# Shaping an antibody Fv against an archaeal TATA-box-binding protein

A phenylalanine in a loop is the landmark of this site on the TATA-box-binding protein of Hadesarchaea archaeon. Charged and polar residues share its loop, and beside it lie strands bearing several hydrophobic side chains.

Target sequence: MVVSVTYEGTKFNLEKLATIDGTRYDSENFPGVVYKSELPRAAFLIFSSGKMNCVGVKSIEDAKLAIKRLTRKLRPAW

Starting Fv: VH: EVHLQQSGPELVKPGASVKMSCKTSGYDFLEYSMHWMKQSHGKSLEWIGGIYPIYGYGTYNQKFKVRATLTVGRSSSTAYMDLRSLTSEDSAVYYCVRGELPGDYGFDVWGAGTTVTVSS VL: DIVLTQSPGSLTVSLGQRATISCRASESKKNGWGNDVHWYQQKPGQSPKLLIYRASKLAFGIPARFNGSGSGTDFALTINPVEADDVATYFCQQDYNFIETFGGGTKLEIK

Folding the sequences together gives this model.
Amino acid sequence: MVVSVTYEGTKFNLEKLATIDGTRYDSENFPGVVYKSELPRAAFLIFSSGKMNCVGVKSIEDAKLAIKRLTRKLRPAW
Amino acid sequence: EVHLQQSGPELVKPGASVKMSCKTSGYDFLEYSMHWMKQSHGKSLEWIGGIYPIYGYGTYNQKFKVRATLTVGRSSSTAYMDLRSLTSEDSAVYYCVRGELPGDYGFDVWGAGTTVTVSS
Amino acid sequence: DIVLTQSPGSLTVSLGQRATISCRASESKKNGWGNDVHWYQQKPGQSPKLLIYRASKLAFGIPARFNGSGSGTDFALTINPVEADDVATYFCQQDYNFIETFGGGTKLEIK
Repeated sequence: MVVSVTYEGTKFNLEKLATIDGTRYDSENFPGVVYKSELPRAAFLIFSSGKMNCVGVKSIEDAKLAIKRLTRKLRPAW
Repeated sequence: EVHLQQSGPELVKPGASVKMSCKTSGYDFLEYSMHWMKQSHGKSLEWIGGIYPIYGYGTYNQKFKVRATLTVGRSSSTAYMDLRSLTSEDSAVYYCVRGELPGDYGFDVWGAGTTVTVSS
Repeated sequence: DIVLTQSPGSLTVSLGQRATISCRASESKKNGWGNDVHWYQQKPGQSPKLLIYRASKLAFGIPARFNGSGSGTDFALTINPVEADDVATYFCQQDYNFIETFGGGTKLEIK
């Protein structure tokens, strides 16, 4: 399933996010940071605009958990 | 059953454009990426580009970037490729191919291909 | 740009024997995702079919006689035992910083 989140009034520093383990970023080839979660299994597409897509989760409960965990990881790079 | 239905063969003259389609079924179109591959007769595969239907962004092989445009119709679950300024070197089979996010799981479902023939 | 070099270009084996196909990447870049290759089979007149992903994992419905191995820049596909149905061209492929690259292919024939 796909779950979209937007952090109102927030911009992500993608270069800072790319220093976090499990991220992939190359601004010449893709405008967002891709992050792979293993538990629960999910992929995240994270954009400087504050938009984030959680893809491949099995339930809304798992999506909420994965988003919460990732949001905690992202805070130092806001 | 996951299926990628590609549009029919194209016979065109040099300098023309073609727009080919890839209609998907049997899966959530927004959960996967869609890619386009070129294969000239007897040769290897060449990646043209990929698109993420969830927001419509395309990433391109630099060789094709100025002549190829990837788009999607989300409501129709259909991917498109517009290839412009064709030459005889563009005569090939073109595949649409499904990729899994985050993008390191390979390409698990392939269309049957659209044959493009460019002749004078 | 990354280059994937397959060897050999063609291979002829007897039924029941082992076939090994090599794929070498020109670069390896650490980014938390690895540089693992994927393997495809293409029979004459057909679309490619995913055999192995992330170097060593069997794709859905692929028989266990197909085996992938390797890491870094050196990867291999092993078919053991080779069956008549395996006559095809085999390609390796890699995602490297969102860019997709294929090897030149290896044609497998049965004597």

Every structure here, and every gain, loss or tie, is a computed estimate rather than a measurement. Binder residues are marked heavy or light and numbered sequentially along each chain, not by an antibody scheme. Each mutant is built on and compared with the template, the best design so far.

## 1. What do heavy Y55F and light R54Y do together?

Result: The mutant is predicted to bind worse and is set aside. In the template, heavy Y55 in CDR-H2 lies against target F30 and F47, while light R54 in CDR-L2 sits near the like charge of target K36. The mutant cannot be placed reliably on the target, and neither replacement can be blamed individually.

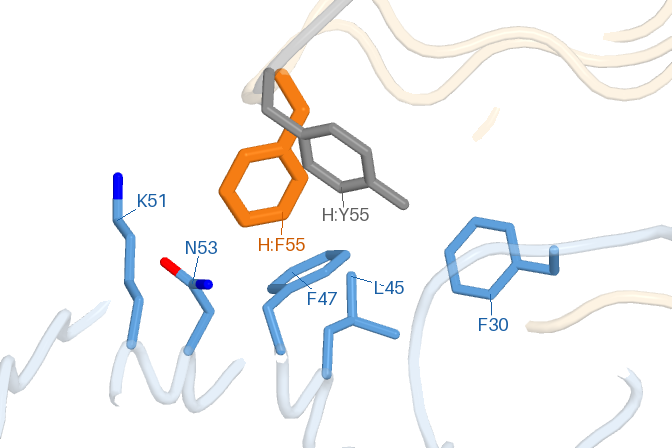
Heavy Y55F near target F30 and F47, with the old side chain gray, the new one orange and target residues blue. Dashes in these pictures mark polar contacts in a single prediction; the description keeps to bonds found in a majority of the models.

## 2. How does heavy T59L fare?

Result: Predicted binding is weaker, so the template stays. Heavy T59 in CDR-H2 touches target N29 and hydrogen-bonds to its backbone. Leucine has no hydroxyl to make that bond, a plausible cause, although the mutant's placement is too uncertain to confirm it.

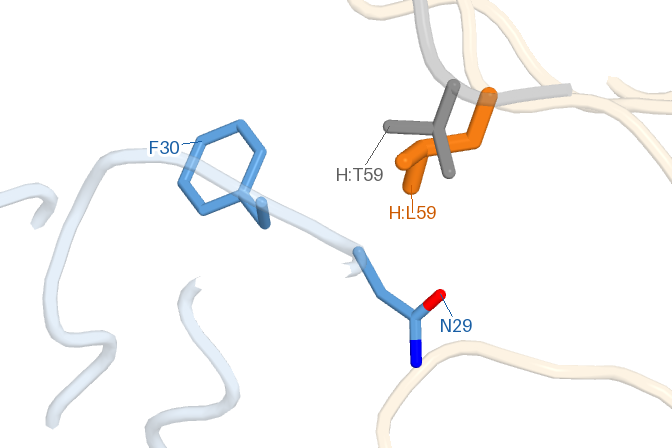
Heavy T59L beside target N29 and F30.

## 3. What happens with heavy Y52F?

Result: The modelled interface is about as good as before, and the replacement is not kept. Either ring at this CDR-H2 position rests against target F30, suggesting that the hydroxyl adds little.

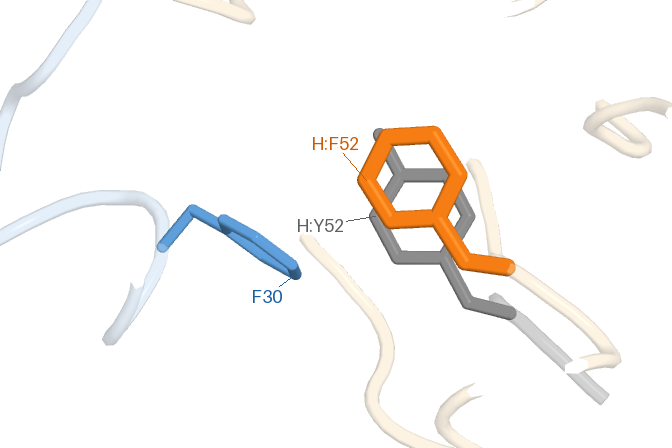
Heavy Y52F beside target F30.

## 4. What is the effect of light K30R?

Result: Predicted binding is essentially unchanged, as is the template. Neither basic side chain at this CDR-L1 position holds a lasting contact with the target. A hydrogen bond appears between light N97 and target D26, without evident benefit.

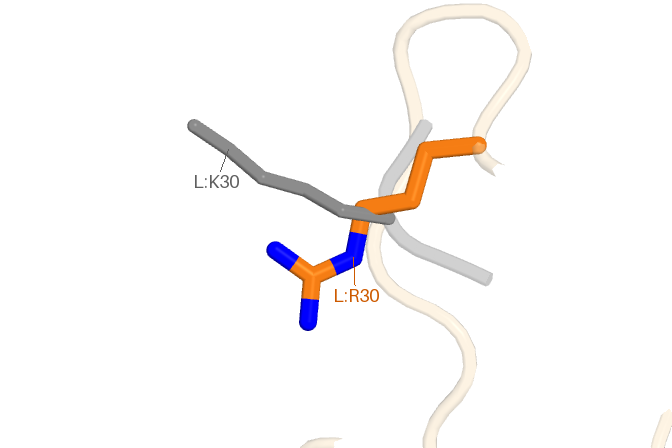
Light K30R, with no target residue near enough to draw.

## 5. How does light N31H compare?

Result: It scores level with the template in the predictions and is dropped. Asparagine and histidine both only graze target T23 from CDR-L1, so the ring seems to find little to grip.

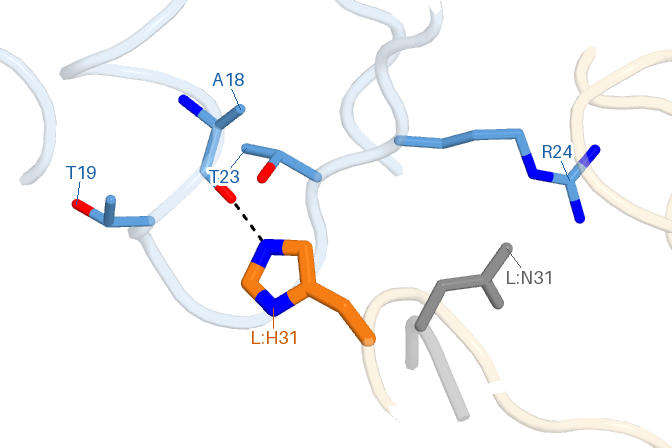
Light N31H near target T23 and R24.

## 6. What does heavy L101I do?

Result: The mutant is predicted to bind better and becomes the template. Both isomers reach from CDR-H3 to target V55. Meanwhile heavy E31 loses touch with that valine, and light W33 loses a hydrogen bond to the backbone of target G22. The contacts do not explain the gain; isoleucine's earlier branching may simply fit the strand surface better.

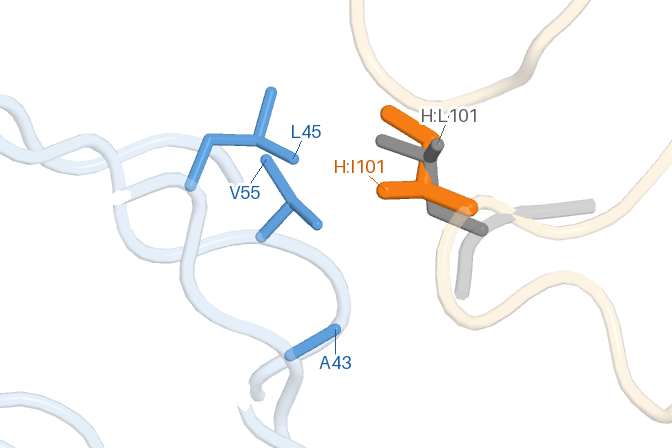
Heavy L101I facing target A43, L45 and V55.

## 7. What follows from light I99R?

Result: The modelled interface deteriorates, and isoleucine stays. Arginine at this CDR-L3 position keeps the contact with target N29 and adds a salt bridge to target D26. However, heavy T59 loses its hydrogen bond to the target N29 backbone, which may cost more than the new charge pair provides.

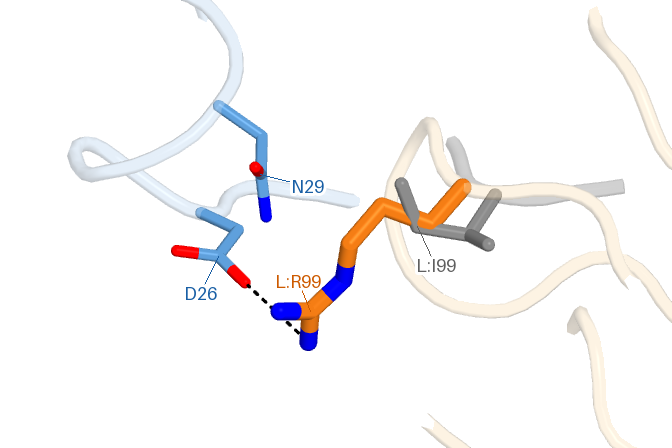
Light I99R beside target D26 and N29.

## 8. How does heavy Y52T fare?

Result: Predicted binding stays about the same, and tyrosine is retained. In the current template, heavy Y52 meets target F30 and L45, whereas threonine reaches only F30. An aromatic ring appears dispensable here.

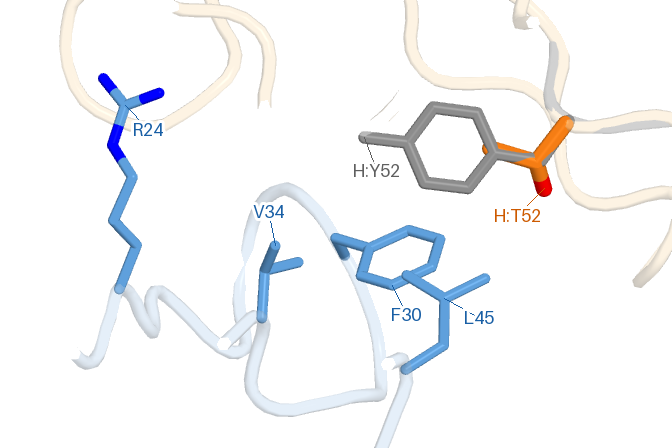
Heavy Y52T near target F30 and L45.

## 9. What comes of pairing heavy Y52M with light F98H?

Result: The mutant is expected to be a weaker binder and is discarded. Methionine preserves the contacts with target F30 and L45. Light F98 in CDR-L3 spreads across target R24, Y25, D26, N29, F30 and V34, but the smaller, more polar histidine gives up Y25, D26 and V34. That shrinkage is the likelier cause, though the pairing leaves it unproven.

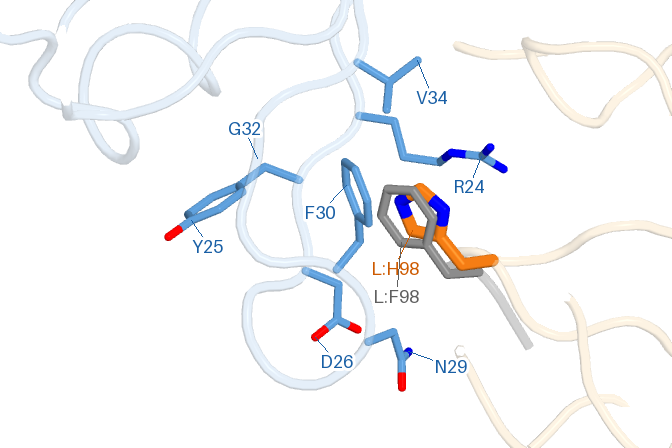
Light F98H among target R24, Y25, D26, N29, F30 and V34.

## 10. What about light F98N with light I99S?

Result: Predicted binding is far weaker, and the template stands. Small polar side chains replace both the ring covering the target loop and the isoleucine against target N29. No dependable bound arrangement emerges. Lost hydrophobic surface in CDR-L3 is a reasonable explanation, but its cost cannot be divided between the replacements.

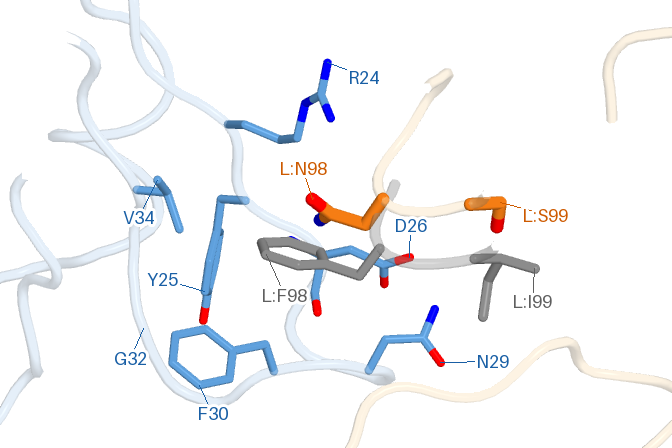
Light F98N and I99S by the target loop carrying R24, N29 and F30.

## 11. What does heavy I101Y do?

Result: The mutant is predicted to bind worse and is not adopted. Tyrosine keeps target V55 and also reaches target L45, while light K29 comes near the like charge of target R24. The bulky ring may suit this spot less well than a compact aliphatic group, despite touching more of it.

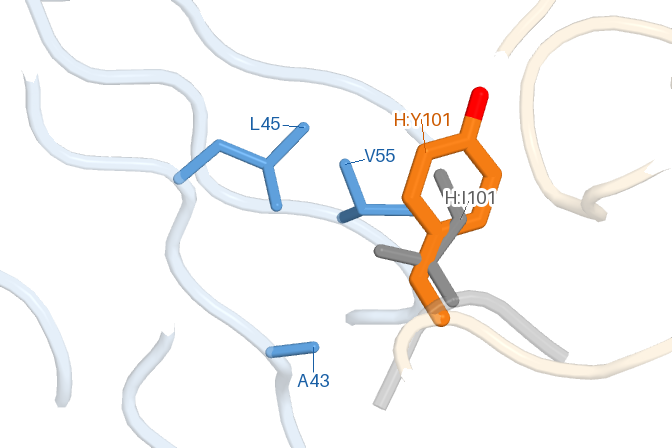
Heavy I101Y facing target A43, L45 and V55.

## 12. How do heavy E31D, heavy Y57H and light K30R combine?

Result: The modelled interface improves, and all three enter the template. In CDR-H1, heavy E31 hydrogen-bonds to the backbone of target M1 and touches target V2. The shorter aspartate lets go of V2 but bonds to the backbones of both target M1 and G56. Heavy H57 gives up the tyrosine's contacts with target F30 and P31, and light R30 stays unengaged. The aspartate is an appealing explanation, but the credit belongs to the set.

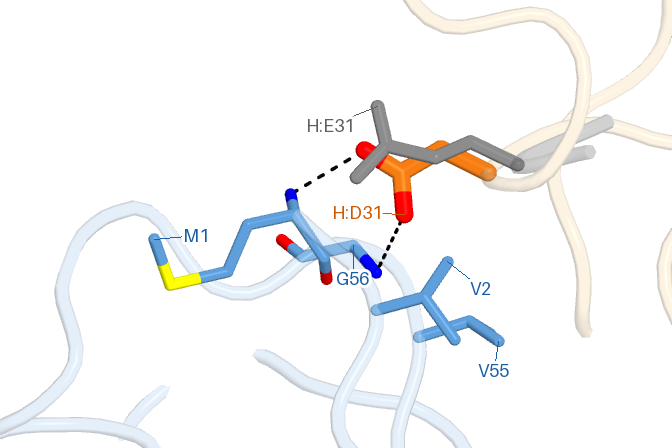
Heavy E31D near target M1, V2 and G56.

## 13. What happens with heavy G103E?

Result: This mutant is expected to be a stronger binder and takes over as template. The CDR-H3 glycine only brushes target R24, and glutamate makes no persistent contact. A more restrained loop, or distant attraction to target R24, K36 and R41, could help, but the contacts show no cause.

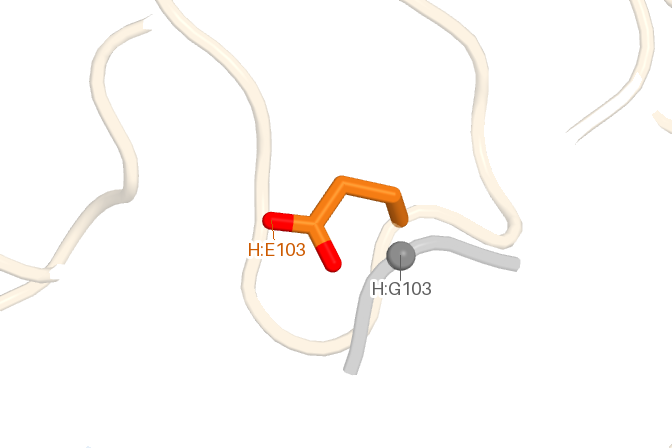
Heavy G103E, with no target residue within drawing range.

## 14. What if heavy D31E and heavy I101L restore the original residues?

Result: Predicted binding is much weaker, so both reversals are rejected. Glutamate keeps target M1 but loses the backbone bond to target G56. Leucine keeps target V55 but misses target A43, which isoleucine touches in this template. Both losses fit the earlier mutants, although their shares are unknown.

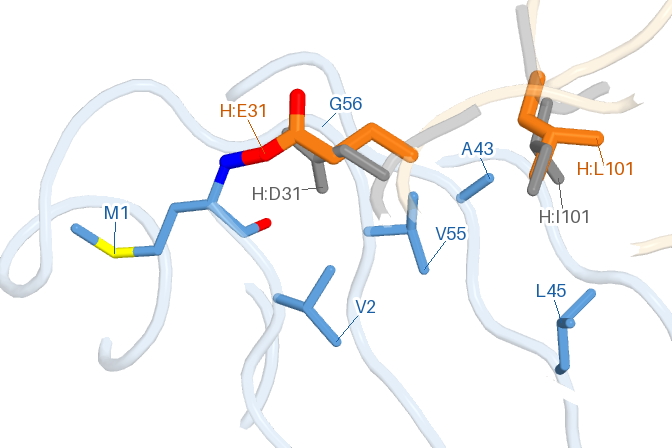
Heavy D31E and I101L near target M1, A43, V55 and G56.

## 15. How does heavy I54V compare?

Result: The predictions put it on a par with the template, which is retained. Both residues lie against target V2 and N53 from CDR-H2, and valine also touches target V55. Either branched hydrophobic side chain seems adequate.

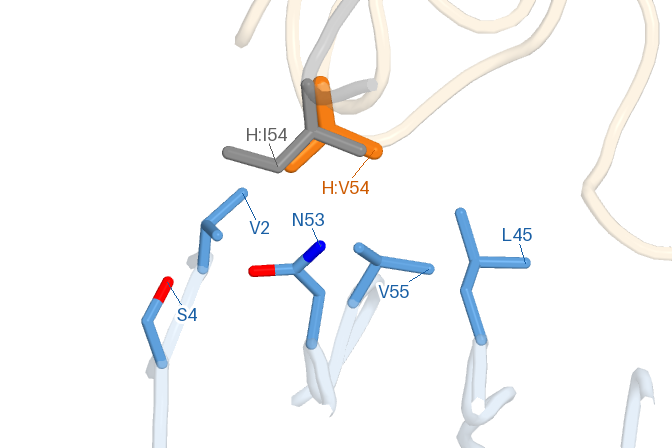
Heavy I54V beside target V2, N53 and V55.

## 16. What do heavy Y52M and heavy P102D do together?

Result: The modelled interface deteriorates sharply, and neither is kept. Methionine still meets target F30 and L45, and aspartate touches target K36 as proline did, without forming a salt bridge. These contacts leave the drop unexplained. Since heavy position 52 tolerates other replacements, losing proline's rigidity in CDR-H3 is a suspect, but methionine is never tested alone.

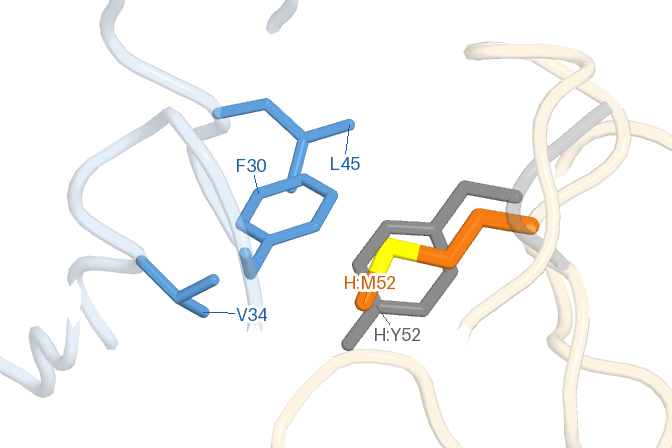
Heavy Y52M near target F30, V34 and L45.

## 17. What is the effect of heavy D31P?

Result: The mutant is predicted to bind far worse, so aspartate remains. Proline touches target V2 but loses the hydrogen bonds to the target M1 and G56 backbones, and heavy I101 slips off target A43. A new salt bridge between light R54 and target E38 does not compensate. The backbone bonds probably act as an anchor, though proline may also distort CDR-H1.

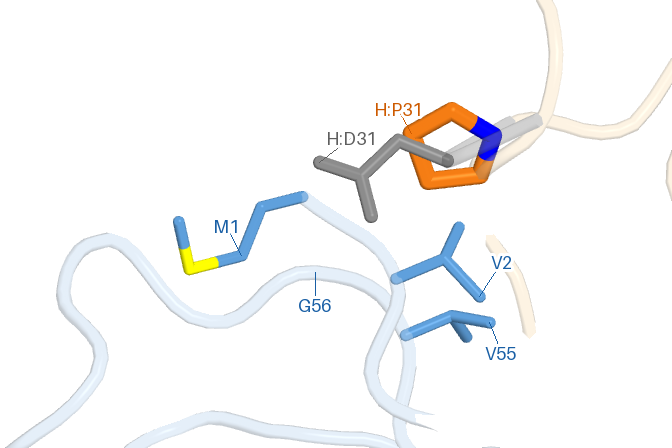
Heavy D31P near target M1, V2 and G56.

## 18. How do light G34S and light D95S fare together?

Result: Predicted binding is stronger, and both are carried forward. Light position 34 in CDR-L1 has no stable target contact before or after, while light S95 in CDR-L3 gives up aspartate's salt bridge with target R24. In the resulting model, that arginine pairs with heavy D104. The change of partner may offset the loss, but neither serine can be credited alone.

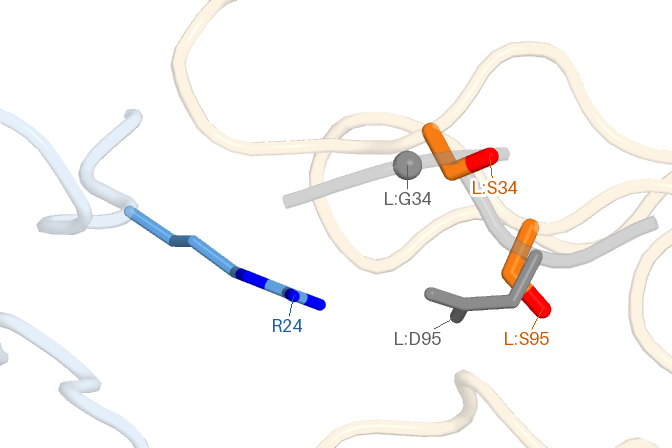
Light D95S and G34S, shown with target R24.

## Which design comes out on top?

The best design is mutant 18, carrying heavy E31D, Y57H, L101I and G103E with light K30R, G34S and D95S. It is predicted to bind far better than the starting Fv, and its interface is modelled with confidence.

Final Fv: VH: EVHLQQSGPELVKPGASVKMSCKTSGYDFLDYSMHWMKQSHGKSLEWIGGIYPIYGHGTYNQKFKVRATLTVGRSSSTAYMDLRSLTSEDSAVYYCVRGEIPEDYGFDVWGAGTTVTVSS VL: DIVLTQSPGSLTVSLGQRATISCRASESKRNGWSNDVHWYQQKPGQSPKLLIYRASKLAFGIPARFNGSGSGTDFALTINPVEADDVATYFCQQSYNFIETFGGGTKLEIK

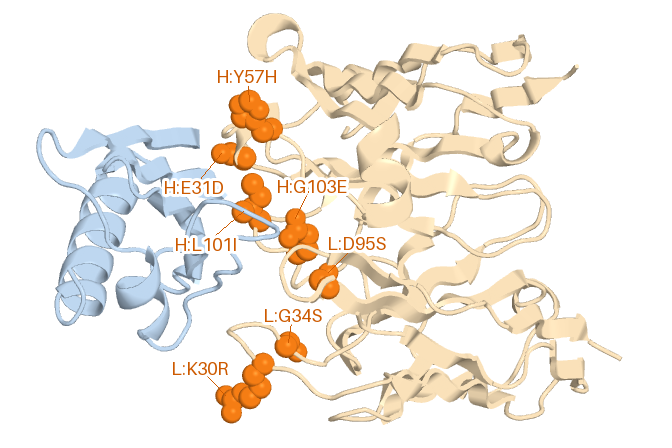
The final complex, with the target pale blue, the binder pale orange and side chains that differ from the start as orange spheres.

## What does this target want from a binder?

The predictions favor a hydrophobic grip around target F30, with phenylalanine at light 98 covering the loop and isoleucine at light 99 against target N29. Heavy Y55 also lies against F30, while heavy 52 accepts tyrosine, phenylalanine or threonine. On the strands, they favor compact branched side chains: isoleucine at heavy 101 over target A43 and V55, and isoleucine or valine at heavy 54.

Short polar side chains that bond to the target backbone are favored at heavy 31 (aspartate, to M1 and G56) and heavy 59 (threonine, to N29). In CDR-H3, the best model pairs heavy E100 and D104 with target R41 and R24, retains heavy P102, and benefits from glutamate at heavy 103 for reasons that remain unclear.

The predictions argue against proline at heavy 31, leucine at heavy 59, tyrosine at heavy 101 and arginine at light 99. Polar residues at light 98 and aspartate at heavy 102 also look risky, though they appear only in combinations. An added salt bridge is no guarantee of better predicted binding, especially when a backbone hydrogen bond is lost along the way.